User: The target is a HicB family protein: MMKLFYPAVFEKEEDGRYFVYFPDIEGCNTQGDTIDQAYEMAFDALGLVLSHYKDNNIEIPTPSEPKSIELSDNQVAVIVQFDMLEYQKKYESKAVKKTLTIPSWLNELAIEQNINFSQVLQDALMNKVNM

The starting antibody Fv, numbered sequentially along each chain: VH: EVQLVQSGAEVKKPGESLKISCKGSGYIDPLNAIGWVRQMPGKGLEWMGIILPGFSLIRYSPSFQGQVTISADKSITTAYLQWSSLKASDTAMYYCARSLGFSPFDYWGQGTLVTVSS VL: DIVMTQTPLSSPVTLGQPASISCRSSQSLLRGNGINYLSWLQQRPGQPPRLLIYDASKRFSGVPDRFSGSGAGTDFTLKISRVEAEDVGVYYCMQYYSSSSTFGGGTKVEIK

Expert: The structures and binding effects here are computed estimates that experiments would have to confirm.

User: I'm thinking about light isoleucine 35 to arginine. Is it worth it?

Expert: Probably not; binding is predicted to fall. Light Ile35, in CDR-L1, rests against target Glu26. Arginine might seem a natural partner for that acid, but the variant has no reliable modelled pose, so the cause is unclear. The starting design stays the parent.

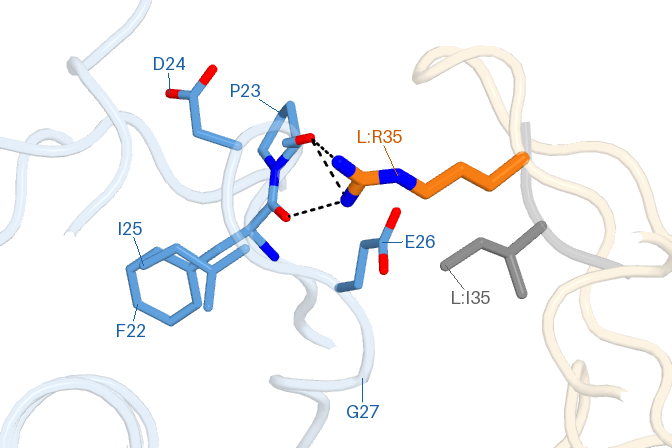
Light isoleucine 35 to arginine, with the old side chain gray, the new one orange, and target residues including Asp24 and Glu26 blue. Throughout, dashed lines are the polar contacts of just the one model drawn; the text goes by what most predictions agree on, which may be fewer bonds.

User: Does the heavy aspartate 29 to serine variant lose or gain affinity relative to the parent?

Expert: It gains predicted affinity and becomes the parent. Heavy Asp29, in CDR-H1, hydrogen-bonds to target Tyr87, whereas serine has no lasting partner. Heavy Leu52 also loses its contact with target Met41. These losses don't explain the gain, though they suggest the hydrogen bond is dispensable.

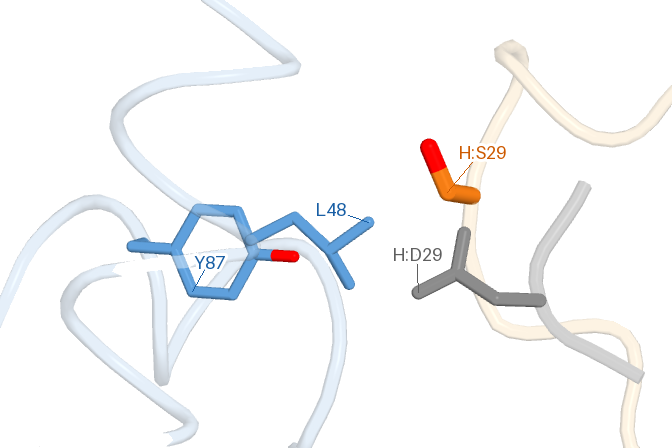
Heavy aspartate 29 to serine, with target Leu48 and Tyr87.

User: Does light tyrosine 96 to proline bring about stronger binding?

Expert: No, modelled binding weakens, so tyrosine stays. Light Tyr96, in CDR-L3, only grazes target Gln31, and proline makes no stable contact. The binder shifts: heavy Leu31 leaves target Met41 and Ala45, while heavy Leu57 meets target Met41 and heavy Phe102 meets target Asn29 and Thr30. Proline's constrained backbone may reshape a loop that helps position the antibody.

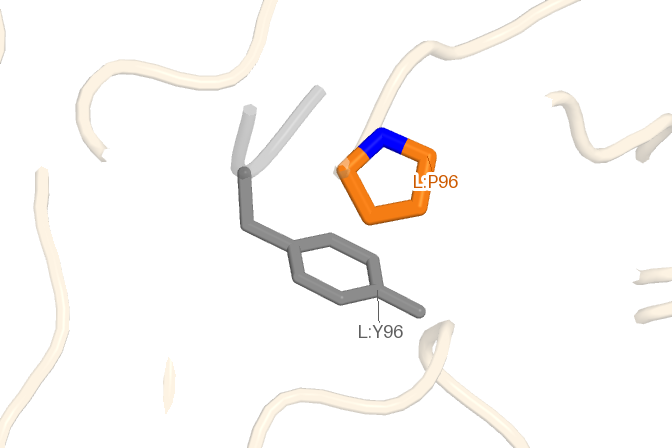
Light tyrosine 96 to proline, with no target residue near enough to show.

User: What happens to binding when the binder carries light asparagine 33 to phenylalanine?

Expert: Binding is predicted to deteriorate sharply, and the parent is unchanged. Light Asn33, in CDR-L1, lies against target Tyr21. The variant cannot be placed with confidence, so it is only an inference that a bulky, nonpolar ring fits this spot poorly.

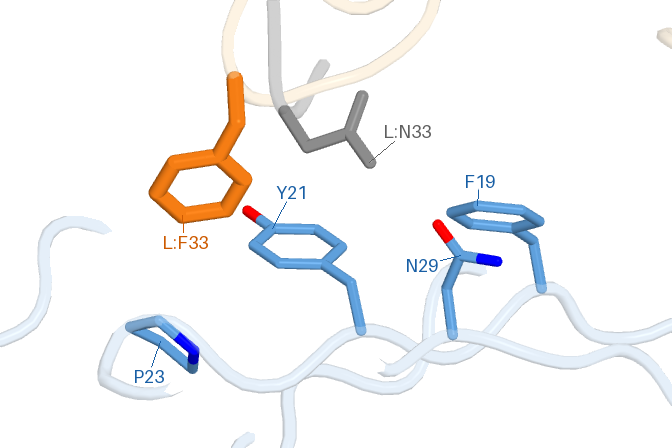
Light asparagine 33 to phenylalanine, overlaid on the parent's pose, with target Phe19, Tyr21 and Asn29.

User: Does the heavy arginine 59 to aspartate variant represent an improvement?

Expert: No, a large predicted regression, so arginine stays. Heavy Arg59, in CDR-H2, forms a salt bridge with target Asp33 and leans on target Arg17 despite their shared positive charge. No dependable pose emerges for the variant, but aspartate plausibly turns the attraction to target Asp33 into repulsion.

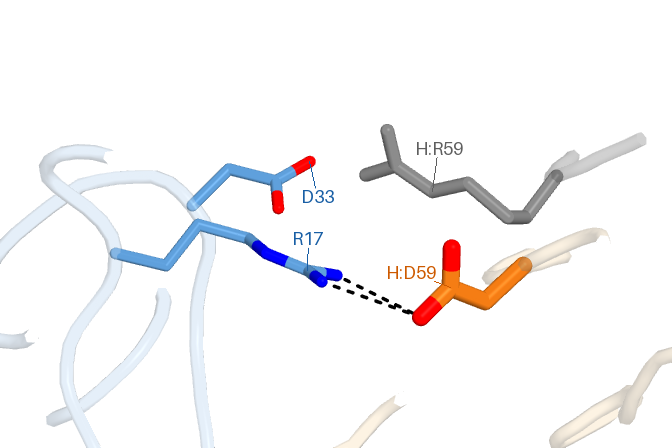
Heavy arginine 59 to aspartate, with target Arg17 and Asp33.

User: Were the binder to carry light arginine 31 to phenylalanine, how would it fare?

Expert: Far worse than the parent, by prediction, so the mutation is dropped. Light Arg31, in CDR-L1, forms salt bridges with target Glu11 and Glu13 and lies against target Phe19. The variant's placement is uncertain, but a neutral ring cannot pair with either acid, which may account for the loss.

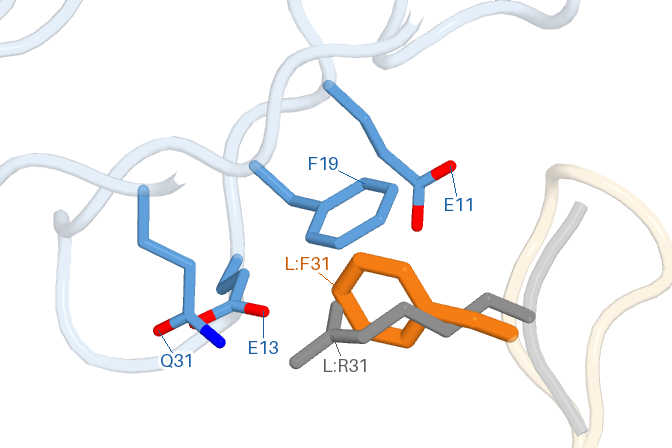
Light arginine 31 to phenylalanine, overlaid on the parent's pose, with target Glu11, Glu13 and Phe19.

User: Is heavy phenylalanine 55 to histidine worth making?

Expert: Probably, yes. A gain in binding is predicted, and this variant becomes the parent. Histidine keeps this CDR-H2 position's packing against target Glu40 and Met41 and adds a hydrogen bond to target Asp44. A polar ring likely suits that acidic stretch of helix better.

Elsewhere, heavy Leu52 regains target Met41, light Asn33 meets target Phe19, and the light Tyr97 backbone hydrogen-bonds to target Gln31. Light Arg31 gives up its salt bridge with target Glu11.

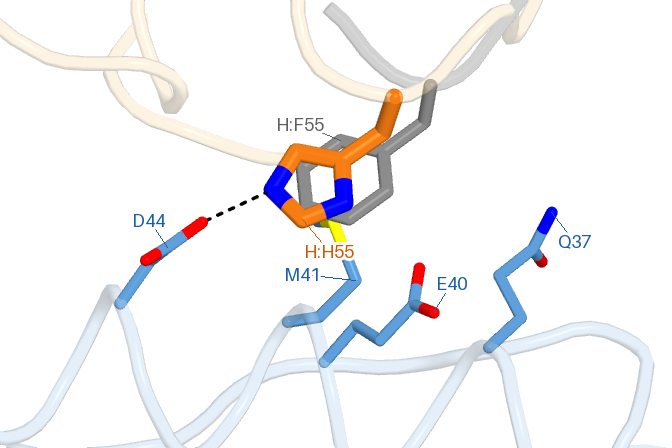
Heavy phenylalanine 55 to histidine, with target Glu40, Met41 and Asp44.

User: Does the light glycine 32 to serine variant lose or gain affinity?

Expert: It is expected to gain affinity and is carried forward as the parent. Light Gly32, in CDR-L1, only brushes target Glu11 and Tyr21. Serine hydrogen-bonds to that glutamate, so the benefit may come from giving a partner to the acid that light Arg31 no longer bridges.

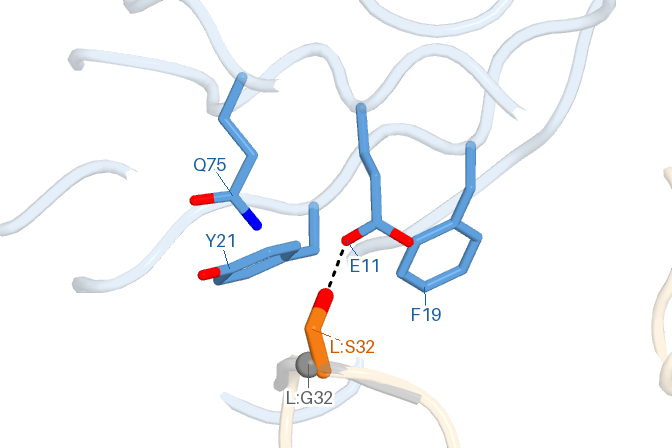
Light glycine 32 to serine, with target Glu11, Phe19 and Tyr21.

User: Does light serine 99 to tyrosine give stronger binding than the parent's?

Expert: No, computed binding weakens greatly, so serine stays. Light Ser99, in CDR-L3, hydrogen-bonds to target Arg17; tyrosine instead sits against target Gln31. Heavy Leu31 trades target Met41 and Ala45 for target Tyr87 and Tyr91, heavy Pro30 loses target Asp44, and heavy Phe102 gains target Thr30. The large ring seems both to cost a hydrogen bond and to disturb the heavy chain's seating.

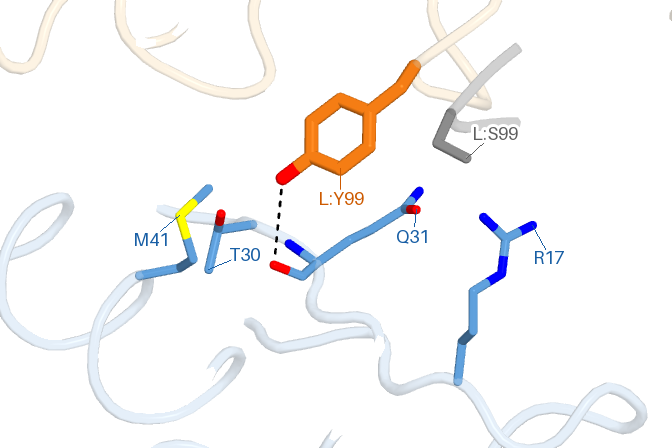
Light serine 99 to tyrosine, with target Arg17 and Gln31.

User: What happens to binding with light serine 32 to asparagine?

Expert: Predicted binding deteriorates badly, and the parent keeps serine. The hydrogen bond to target Glu11 gives way to one with the backbone of target Glu70. Light Arg31 recovers its salt bridge with target Glu11 and heavy His55 gains a backbone hydrogen bond to target Gln37, but light Asn33 loses target Phe19 and light Tyr97 loses target Gln31. The longer side chain may draw the loop into a less favorable position.

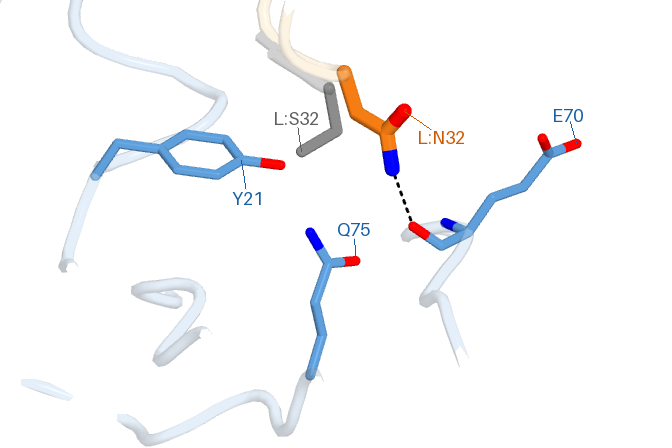
Light serine 32 to asparagine, with the parent overlaid on the variant's pose beside target Tyr21, Glu70 and Gln75.

User: Is the heavy proline 30 to alanine variant an improvement?

Expert: No; modelled binding is about the same, and the parent stands. Heavy Pro30, in CDR-H1, touches target Asp44 and Tyr91. Alanine keeps only the tyrosine contact, suggesting that proline's ring adds little here.

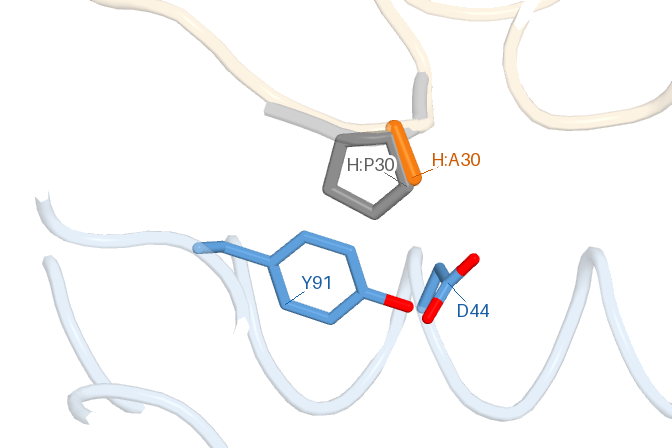
Heavy proline 30 to alanine, with target Asp44 and Tyr91.

User: Were the binder to carry heavy phenylalanine 102 to tyrosine, how would it compare?

Expert: It is expected to fare worse, so phenylalanine stays. Heavy Phe102, in CDR-H3, nestles against target Gln31 and Met41. Tyrosine leaves the methionine and lies along target Phe19, Asn29, Thr30 and Gln31. Heavy His55 gains a backbone hydrogen bond to target Gln37, but heavy Leu57 loses that residue and light Tyr97 loses target Gln31. The added hydroxyl may steer the ring away from useful hydrophobic packing.

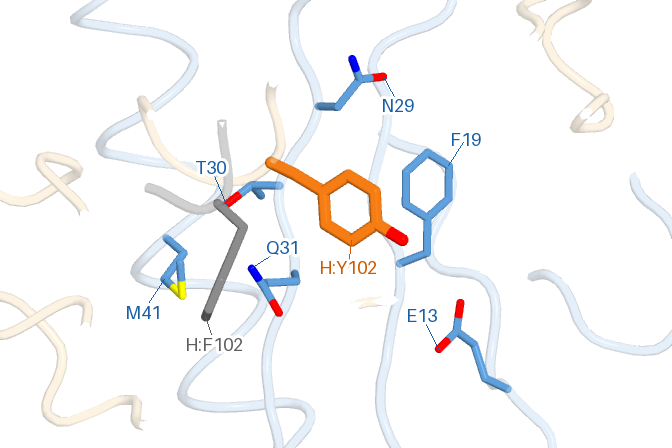
Heavy phenylalanine 102 to tyrosine, with target Phe19, Asn29, Thr30, Gln31 and Met41.

User: I'm considering light asparagine 33 to leucine. Worth it?

Expert: Probably not; binding is predicted to fall steeply, so asparagine stays. Leucine still touches target Tyr21 but loses target Phe19. Light Tyr37 stops packing against target Asn29, light Lys58 loses its salt bridge with target Glu26, and the positive charge near target Arg17 is now light Arg31 instead of heavy Arg59. Together with the phenylalanine result, this suggests the position prefers a compact, polar side chain.

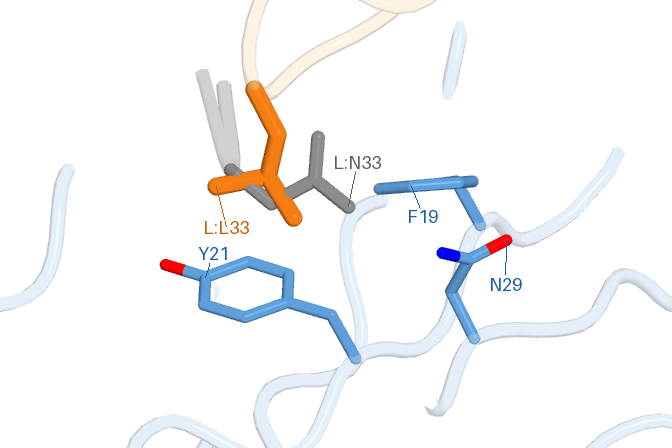
Light asparagine 33 to leucine, with target Phe19, Tyr21 and Asn29.

User: Does the light serine 98 to glycine variant lose or gain affinity?

Expert: No clear gain or loss is predicted, and the parent is kept. Either residue at this CDR-L3 position only skims target Gln31, so the side chain probably contributes little.

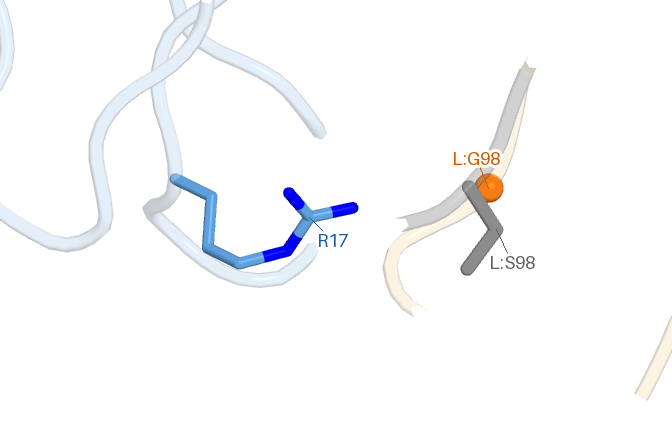
Light serine 98 to glycine, with target Arg17.

User: Does light lysine 58 to histidine bring about stronger binding?

Expert: No; computed binding roughly matches the parent's, so lysine stays. Light Lys58, in CDR-L2, forms a salt bridge with target Glu26, while histidine has no persistent contact. That charge pair appears to matter little.

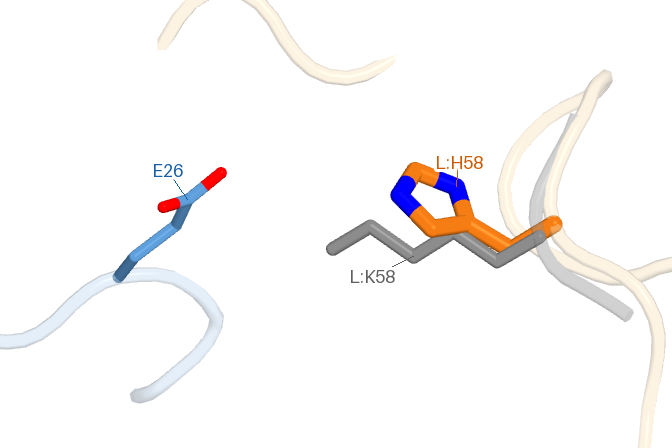
Light lysine 58 to histidine, with target Glu26.

User: Which design ranks best overall?

Expert: The one combining heavy aspartate 29 to serine, heavy phenylalanine 55 to histidine and light glycine 32 to serine. It is predicted to bind far better than the start, with a confidently modelled interface.

Its sequence: VH: EVQLVQSGAEVKKPGESLKISCKGSGYISPLNAIGWVRQMPGKGLEWMGIILPGHSLIRYSPSFQGQVTISADKSITTAYLQWSSLKASDTAMYYCARSLGFSPFDYWGQGTLVTVSS VL: DIVMTQTPLSSPVTLGQPASISCRSSQSLLRSNGINYLSWLQQRPGQPPRLLIYDASKRFSGVPDRFSGSGAGTDFTLKISRVEAEDVGVYYCMQYYSSSSTFGGGTKVEIK

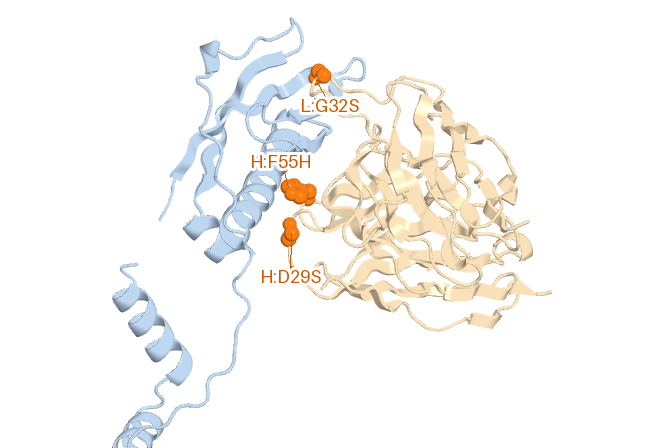
The whole complex, with the target pale blue, the binder pale orange and side chains that differ from the start as orange spheres.

User: What does this target want from a binder?

Expert: Against the target's helical face, the predictions favor a hydrogen-bonding ring at heavy 55 for target Asp44, phenylalanine over tyrosine at heavy 102 for target Met41, and serine over aspartate at heavy 29. Heavy leucines 31, 52, 57 and 100 add packing, though no variant tests them.

Along the target's strands and loops, they favor arginines at heavy 59 and light 31, paired with target Asp33 and Glu13 respectively. They also favor small polar side chains: light Ser32 for target Glu11, light Ser99 for target Arg17, and light Asn33 against target Phe19 and Tyr21. Heavy 30, light 58 and light 98 tolerate the mutations tried.

They disfavor an acid at heavy 59, phenylalanine at light 31, hydrophobic residues at light 33, side chains larger than serine at light 32 or 99, arginine at light 35 and proline at light 96.